Biochemist: The target is a bacterial GIY-YIG domain-containing protein: MQAYVYIMASAPYGTLYTGVTTNLKQRVWQHKSKIDLSCFTARYEVLNLVYYETSQSIQSAIKREKQLKRWRRRWKIELIEKMNLDWRDLYSSI

The starting binder is a nanobody, numbered sequentially along its chain: QVQLQESGGGLVQAGGSLRLSCTVSGRILDISATGWFRQAAGKGREFVAAMSWSEDFTYHTDSVKGRFTISKDSAKNTMYLQMNSLKPEDTAVYYCAHVNILQSYRRSRPYINWGQGTQVTVSS

Where is the site?

Structural biologist: It spans the target's helical stretch from Lys25 to Ser33, the following loop with Lys34 and Ile35, and a strand bearing Leu47 and Asn48. Residues 10 to 12, 41, 42, 45, 86 to 89 and 91 complete it. All structures and binding changes here are predicted, not measured. The starting nanobody, our initial parent sequence, has no reliable placement on the target.

Biochemist: What happens with isoleucine in place of Ser52, in CDR2?

Structural biologist: Computed binding goes down. A small hydroxyl gives way to a branched hydrocarbon, but neither version docks convincingly, so contacts cannot explain the drop.

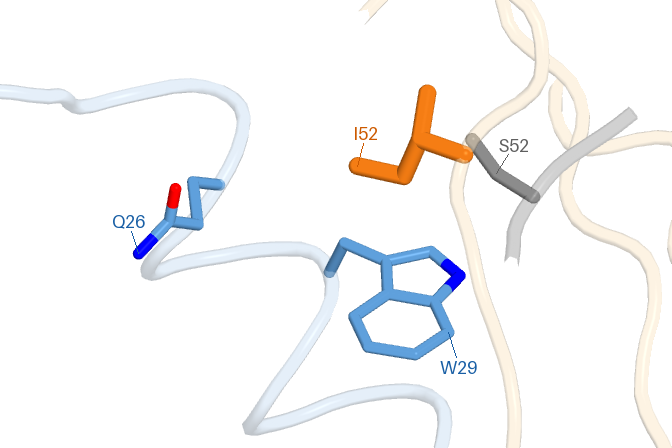
Isoleucine in place of binder Ser52 near target Gln26 and Trp29, with the old side chain gray, the new one orange and target residues blue. Here and below, any dashes link polar atoms that lie close in one sampled model; the description keeps to bonds found in a majority of the models.

Biochemist: And tryptophan in place of Ile31 in CDR1, with aspartate in place of Ile101 in CDR3?

Structural biologist: The pair lowers computed binding. One substitution adds bulk and the other charge, but the pose remains uncertain and their effects cannot be separated.

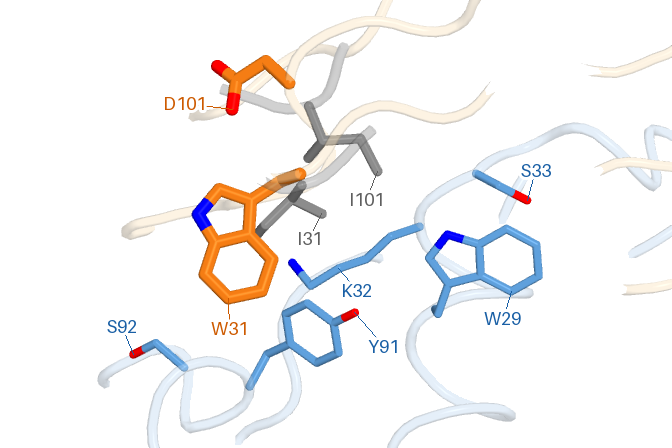
Tryptophan and aspartate in place of binder Ile31 and Ile101, with target Trp29, Lys32 and Tyr91.

Biochemist: What about aspartate in place of Ala50, in CDR2?

Structural biologist: Computed binding goes up sharply, and this becomes the parent sequence. The nanobody now adopts a defined pose, with Asp50 against the target's Trp29. A carboxylate can interact favorably with an indole's edge or NH, but only packing is evident, so the size of the gain is not fully explained.

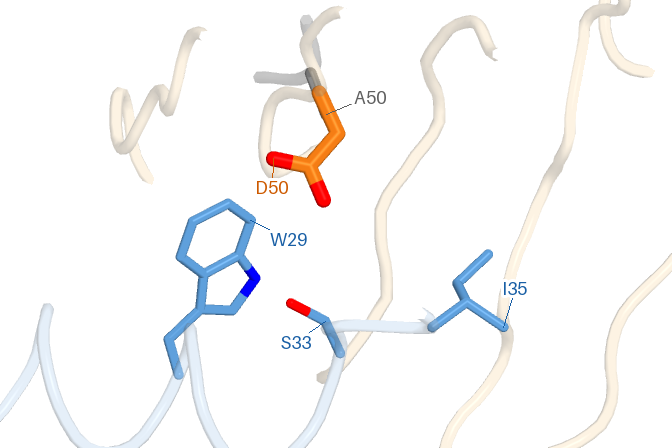
Aspartate in place of binder Ala50, with target Trp29, Ser33 and Ile35.

Biochemist: Suppose we have alanine in place of Val99, at the base of CDR3?

Structural biologist: Computed binding falls a long way. Val99 rests against the target's Ser33 and Ile35, whereas the alanine variant has no dependable pose. Valine's branches probably fill space that a lone methyl leaves empty.

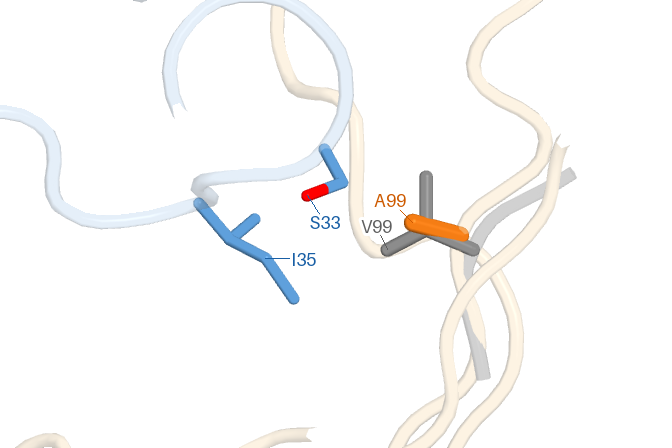
Alanine in place of binder Val99, with target Ser33 and Ile35.

Biochemist: Within CDR3, how about lysine in place of Arg106 and tyrosine in place of Pro110?

Structural biologist: Together they bring computed binding down. Lys106 keeps the backbone hydrogen bond to the target's Asn48 but loses arginine's contact with target Pro12. Tyr110 lies against target Lys34, where proline meets target Leu47. Either change in packing could be responsible.

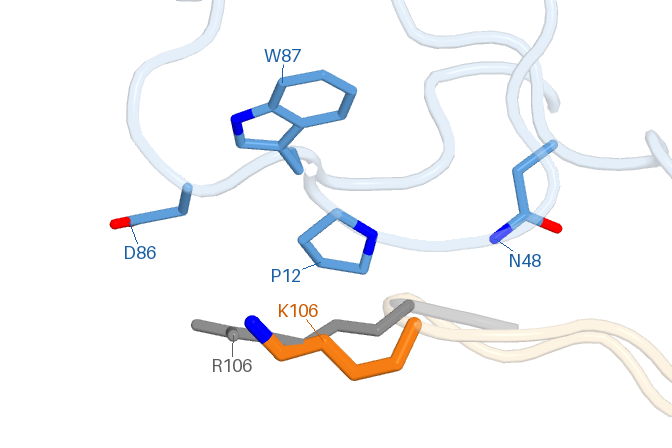
Lysine in place of binder Arg106, with target Pro12, Asn48, Asp86 and Trp87.

Biochemist: And leucine in place of Phe57 in CDR2, with phenylalanine in place of Arg106?

Structural biologist: There is a large drop in computed binding, and the pose becomes unreliable. In the parent sequence, Phe57 covers the target's Lys25, Gln26 and Trp29, while Arg106 engages its Pro12 and Asn48. Removing a ring at one position or a charge at the other might do the damage.

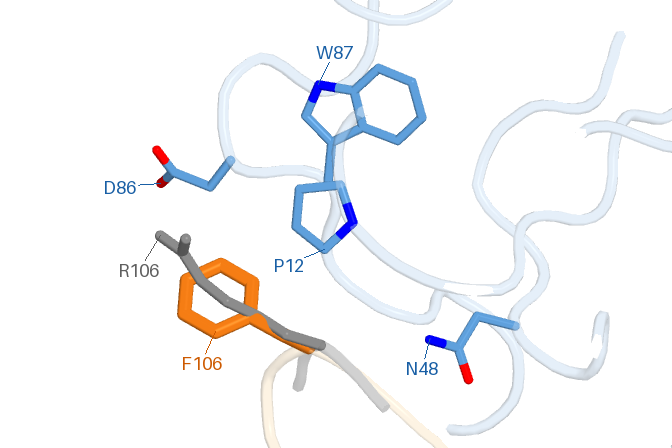
Phenylalanine in place of binder Arg106, with target Pro12, Asn48, Asp86 and Trp87.

Biochemist: What of glycine in place of Phe57, plus valine in place of Ile101?

Structural biologist: Computed binding goes down steeply. No clear pose survives. Glycine removes the whole ring from the target's helix, and valine shortens a side chain that leans on target Lys32. The missing ring seems the bigger disturbance, though this step does not isolate it.

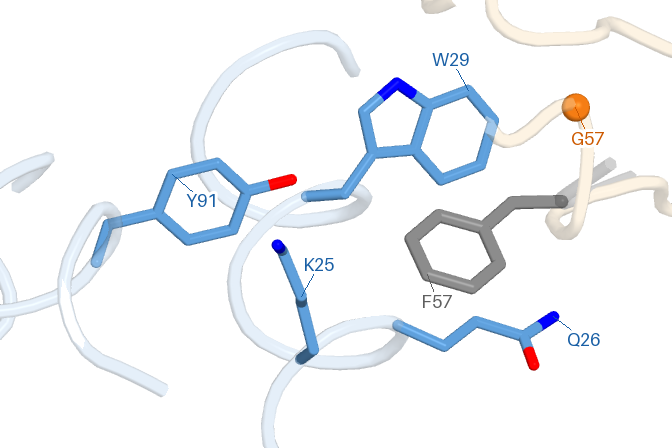
Glycine in place of binder Phe57, with target Lys25, Gln26 and Trp29.

Biochemist: How does leucine in place of Met51, in CDR2, fare?

Structural biologist: It takes computed binding down. Both residues only graze the target's Trp29. Elsewhere, binder Pro110 and Ile112 pick up target Phe40, while binder Ile31 leaves target Lys32. The effect is probably indirect, with the branched side chain altering how the loops sit.

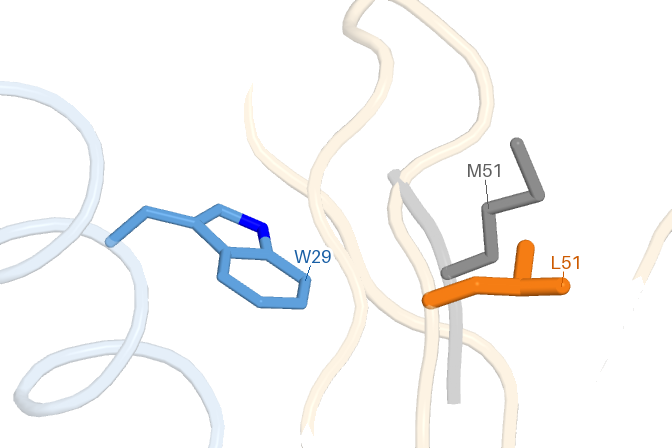
Leucine in place of binder Met51, with target Trp29.

Biochemist: What does arginine in place of Pro110 do?

Structural biologist: Computed binding goes up, so Arg110 joins the parent sequence. It retains proline's contact with the target's Leu47 and adds a hydrogen bond to the backbone of target Lys32. Arginine plausibly suits this spot because its hydrocarbon stem can pack while its tip reaches a carbonyl.

The rest of CDR3 adjusts too. Binder Ser104 and Arg107 take up target Asn48 and Ala11, respectively, as Arg106 releases its partners and Ser108 loses a hydrogen bond to target Lys32.

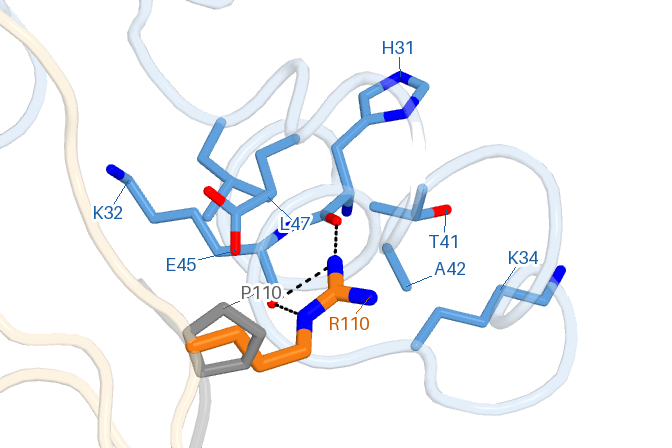
Arginine in place of binder Pro110, with target His31, Lys32, Lys34, Ala42 and Leu47.

Biochemist: And asparagine in place of Ser108, in the same loop?

Structural biologist: Down goes computed binding. Serine sits against the target's Leu47 and hydrogen bonds to its Asn48. Asparagine keeps that bond and adds one to target Asp89, but gives up Leu47, and the new contacts of binder Ser104 and Arg107 disappear. The smaller residue apparently fits the strand better.

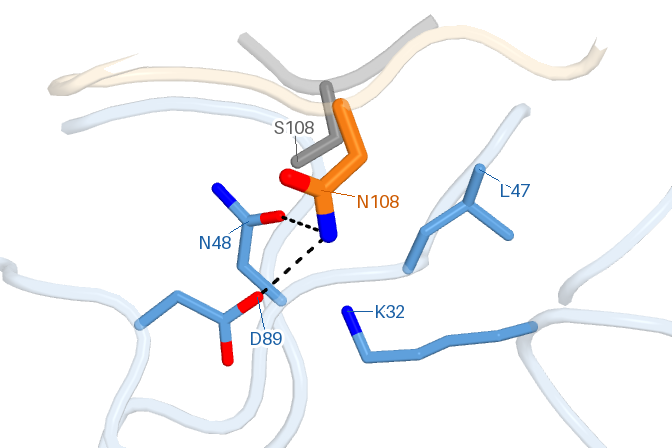
Asparagine in place of binder Ser108, with target Leu47, Asn48 and Asp89.

Biochemist: What about isoleucine in place of Phe57, on its own?

Structural biologist: Computed binding suffers a large fall. Isoleucine still touches the target's Lys25, Gln26 and Trp29, and binder Tyr59 gains target Gln30. However, binder Ser32 loses its backbone hydrogen bond to target Trp29, and binder Arg107 leaves target Ala11. I infer that a flat ring seats this helix in a way a branched chain cannot.

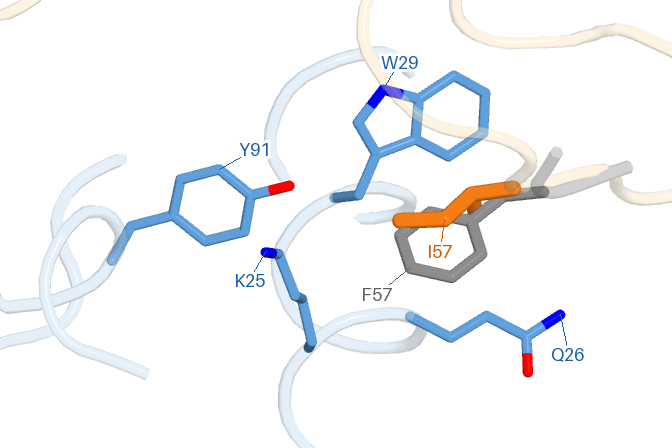
Isoleucine in place of binder Phe57, with target Lys25, Gln26 and Trp29.

Biochemist: Take threonine in place of Ser32 in CDR1, with serine in place of Ile101.

Structural biologist: That sends computed binding far down. With no trustworthy pose, neither Ser32's bond to target Trp29 nor Ile101's packing against target Lys32 has a clear counterpart. Threonine's extra methyl may crowd the interface, or serine may be too small and polar to cover the lysine's stem.

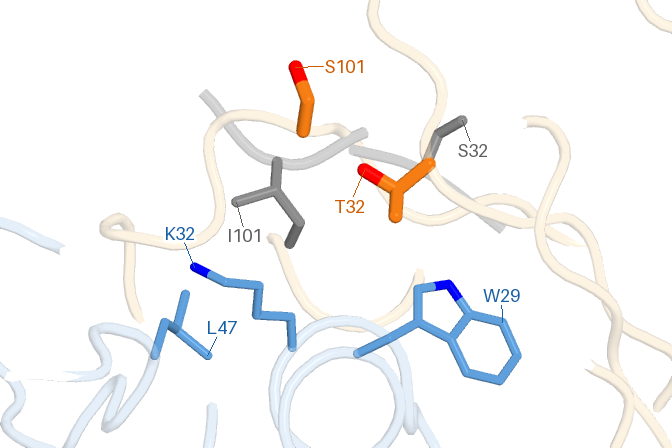
Threonine and serine in place of binder Ser32 and Ile101, with target Trp29, Lys32 and Leu47.

Biochemist: How about valine in place of Ile31, with glutamate in place of Tyr111 in CDR3?

Structural biologist: Computed binding rises, and both enter the parent sequence. Valine meets the target's Lys32 and Tyr91 just as isoleucine does. Neither residue at 111 holds a consistent target contact, and binder Gln103 loses a hydrogen bond to target Asp89. These contacts do not account for the gain.

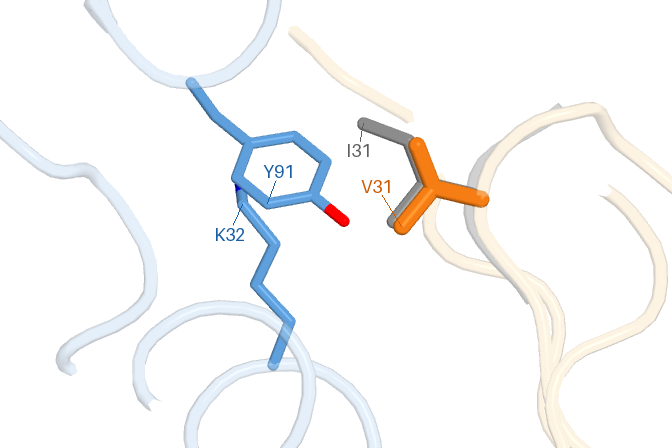
Valine in place of binder Ile31, with target Lys32 and Tyr91.

Biochemist: And aspartate in place of Tyr59, in CDR2?

Structural biologist: Computed binding holds about level, and the parent sequence stays. Tyrosine just brushes the target's Gln30, while aspartate contacts its Lys34 and forms a salt bridge. Such pairs often yield little when they compete with water, which may apply here.

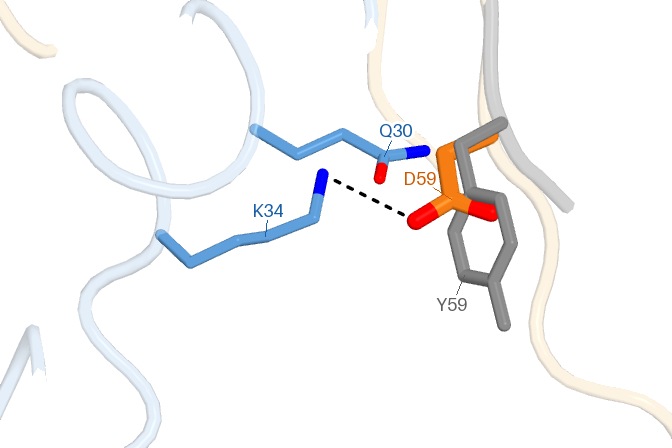
Aspartate in place of binder Tyr59, with target Gln30 and Lys34.

Biochemist: What follows from glycine in place of Asp50, with tyrosine in place of Phe57?

Structural biologist: A steep decline in computed binding. Gly50 hardly reaches the target's Trp29, and framework Trp114 comes away from target Ile35. Tyr57 keeps phenylalanine's partners. Losing aspartate is a likely cause, given its earlier effect, but the added hydroxyl could also contribute.

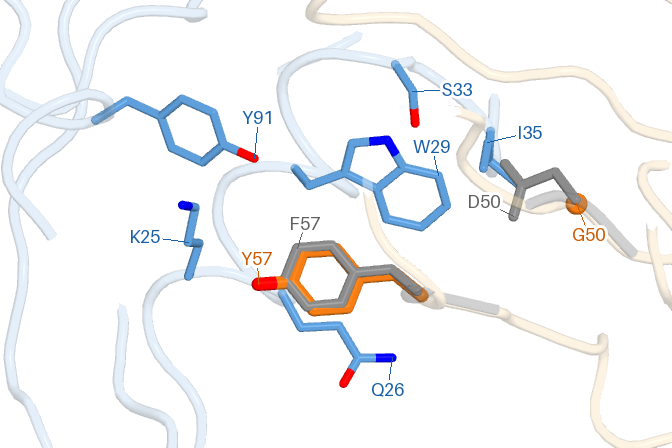
Glycine and tyrosine in place of binder Asp50 and Phe57, with target Lys25, Gln26, Trp29 and Ile35.

Biochemist: What about threonine in place of Gln103, in CDR3?

Structural biologist: Computed binding is essentially unchanged, so glutamine stays. It only skims the target's Lys32, Asp89 and Tyr91, and threonine has no lasting contact. Binder Arg106 recovers target Pro12 and Asn48 as binder Ser104 and Arg107 let go, suggesting comparable alternative arrangements of this loop.

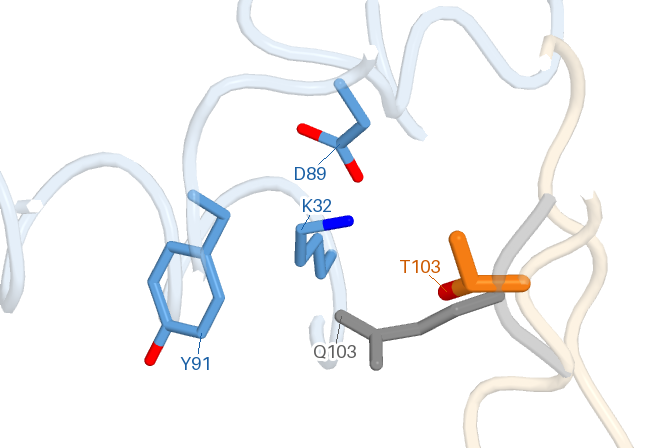
Threonine in place of binder Gln103, with target Lys32, Asp89 and Tyr91.

Biochemist: And glycine in place of Tyr105, with threonine in place of Arg109, both in CDR3?

Structural biologist: Computed binding goes up, and the pair is carried forward. Gly105 lacks tyrosine's backbone hydrogen bond to target Asn48. Thr109 lightly touches target Glu45 and Leu47, where arginine grazes only Leu47. Binder Ser104 and Arg107 again lose their contacts, and Arg106 engages target Pro12 and Asn48, now also bonding to the backbone of target Asp86. Glycine's flexibility might permit that reach, but neither substitution is isolated.

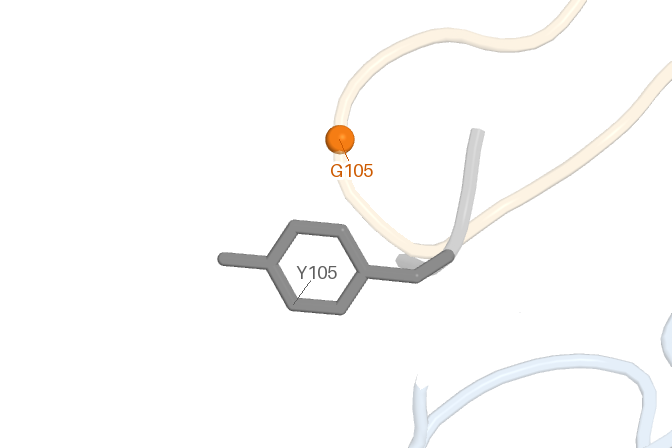
Glycine in place of binder Tyr105, with no target residue near enough to draw.

Biochemist: What happens with isoleucine back in place of Val31?

Structural biologist: Computed binding stays much the same, and valine remains. Both lie against the target's Lys32 and Tyr91, and binder Gln103 regains its bond to target Asp89. This suggests that Glu111 supplies the earlier gain, although CDR3 has since changed.

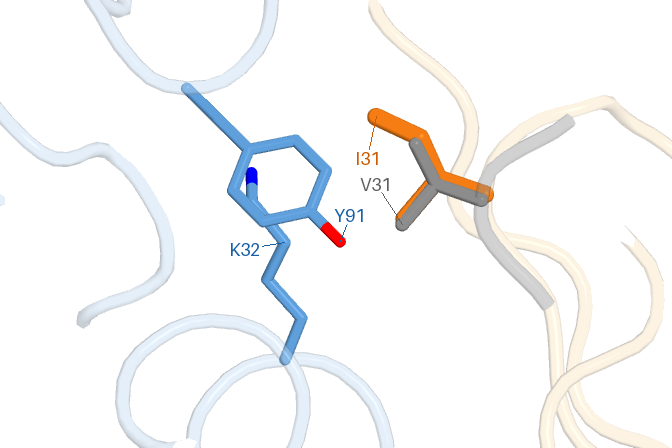
Isoleucine in place of binder Val31, with target Lys32 and Tyr91.

Biochemist: Which design comes out best overall?

Structural biologist: The one carrying Val31, Asp50, Gly105, Thr109, Arg110 and Glu111, with a confidently predicted interface and computed binding far above the start: QVQLQESGGGLVQAGGSLRLSCTVSGRILDVSATGWFRQAAGKGREFVADMSWSEDFTYHTDSVKGRFTISKDSAKNTMYLQMNSLKPEDTAVYYCAHVNILQSGRRSTREINWGQGTQVTVSS

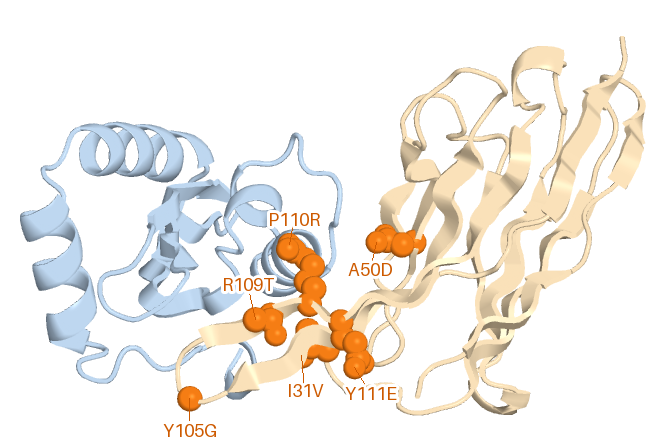
The final complex, with the target pale blue, the binder pale orange and side chains differing from the start as orange spheres.

Biochemist: So what does this target want from a binder?

Structural biologist: The predictions favor enclosing the target's Trp29 with binder Asp50, phenylalanine's ring at 57, and small residues at 32, 33 and 52. Nearby, binder Glu55 pairs with target Lys25, and binder Thr58 makes a backbone hydrogen bond to target Gln26. Aliphatic side chains at binder 31 and 101 cover target Lys32, while binder Phe37, Ile112 and Trp114 gather around target Ile35.

In CDR3, they favor arginines that reach the target's backbone. Arg110 bonds to target His31, Lys32, Lys34 and Ala42, and Arg106 to target Asp86. Between them, a compact Ser108 fits target Leu47 and Asn48.

The predictions argue against shrinking binder Val99, enlarging Ser108, or putting branched aliphatic residues at binder 51, 52 or 57. An extra salt bridge or hydrogen bond alone does not guarantee higher computed binding, especially when packing is lost with it.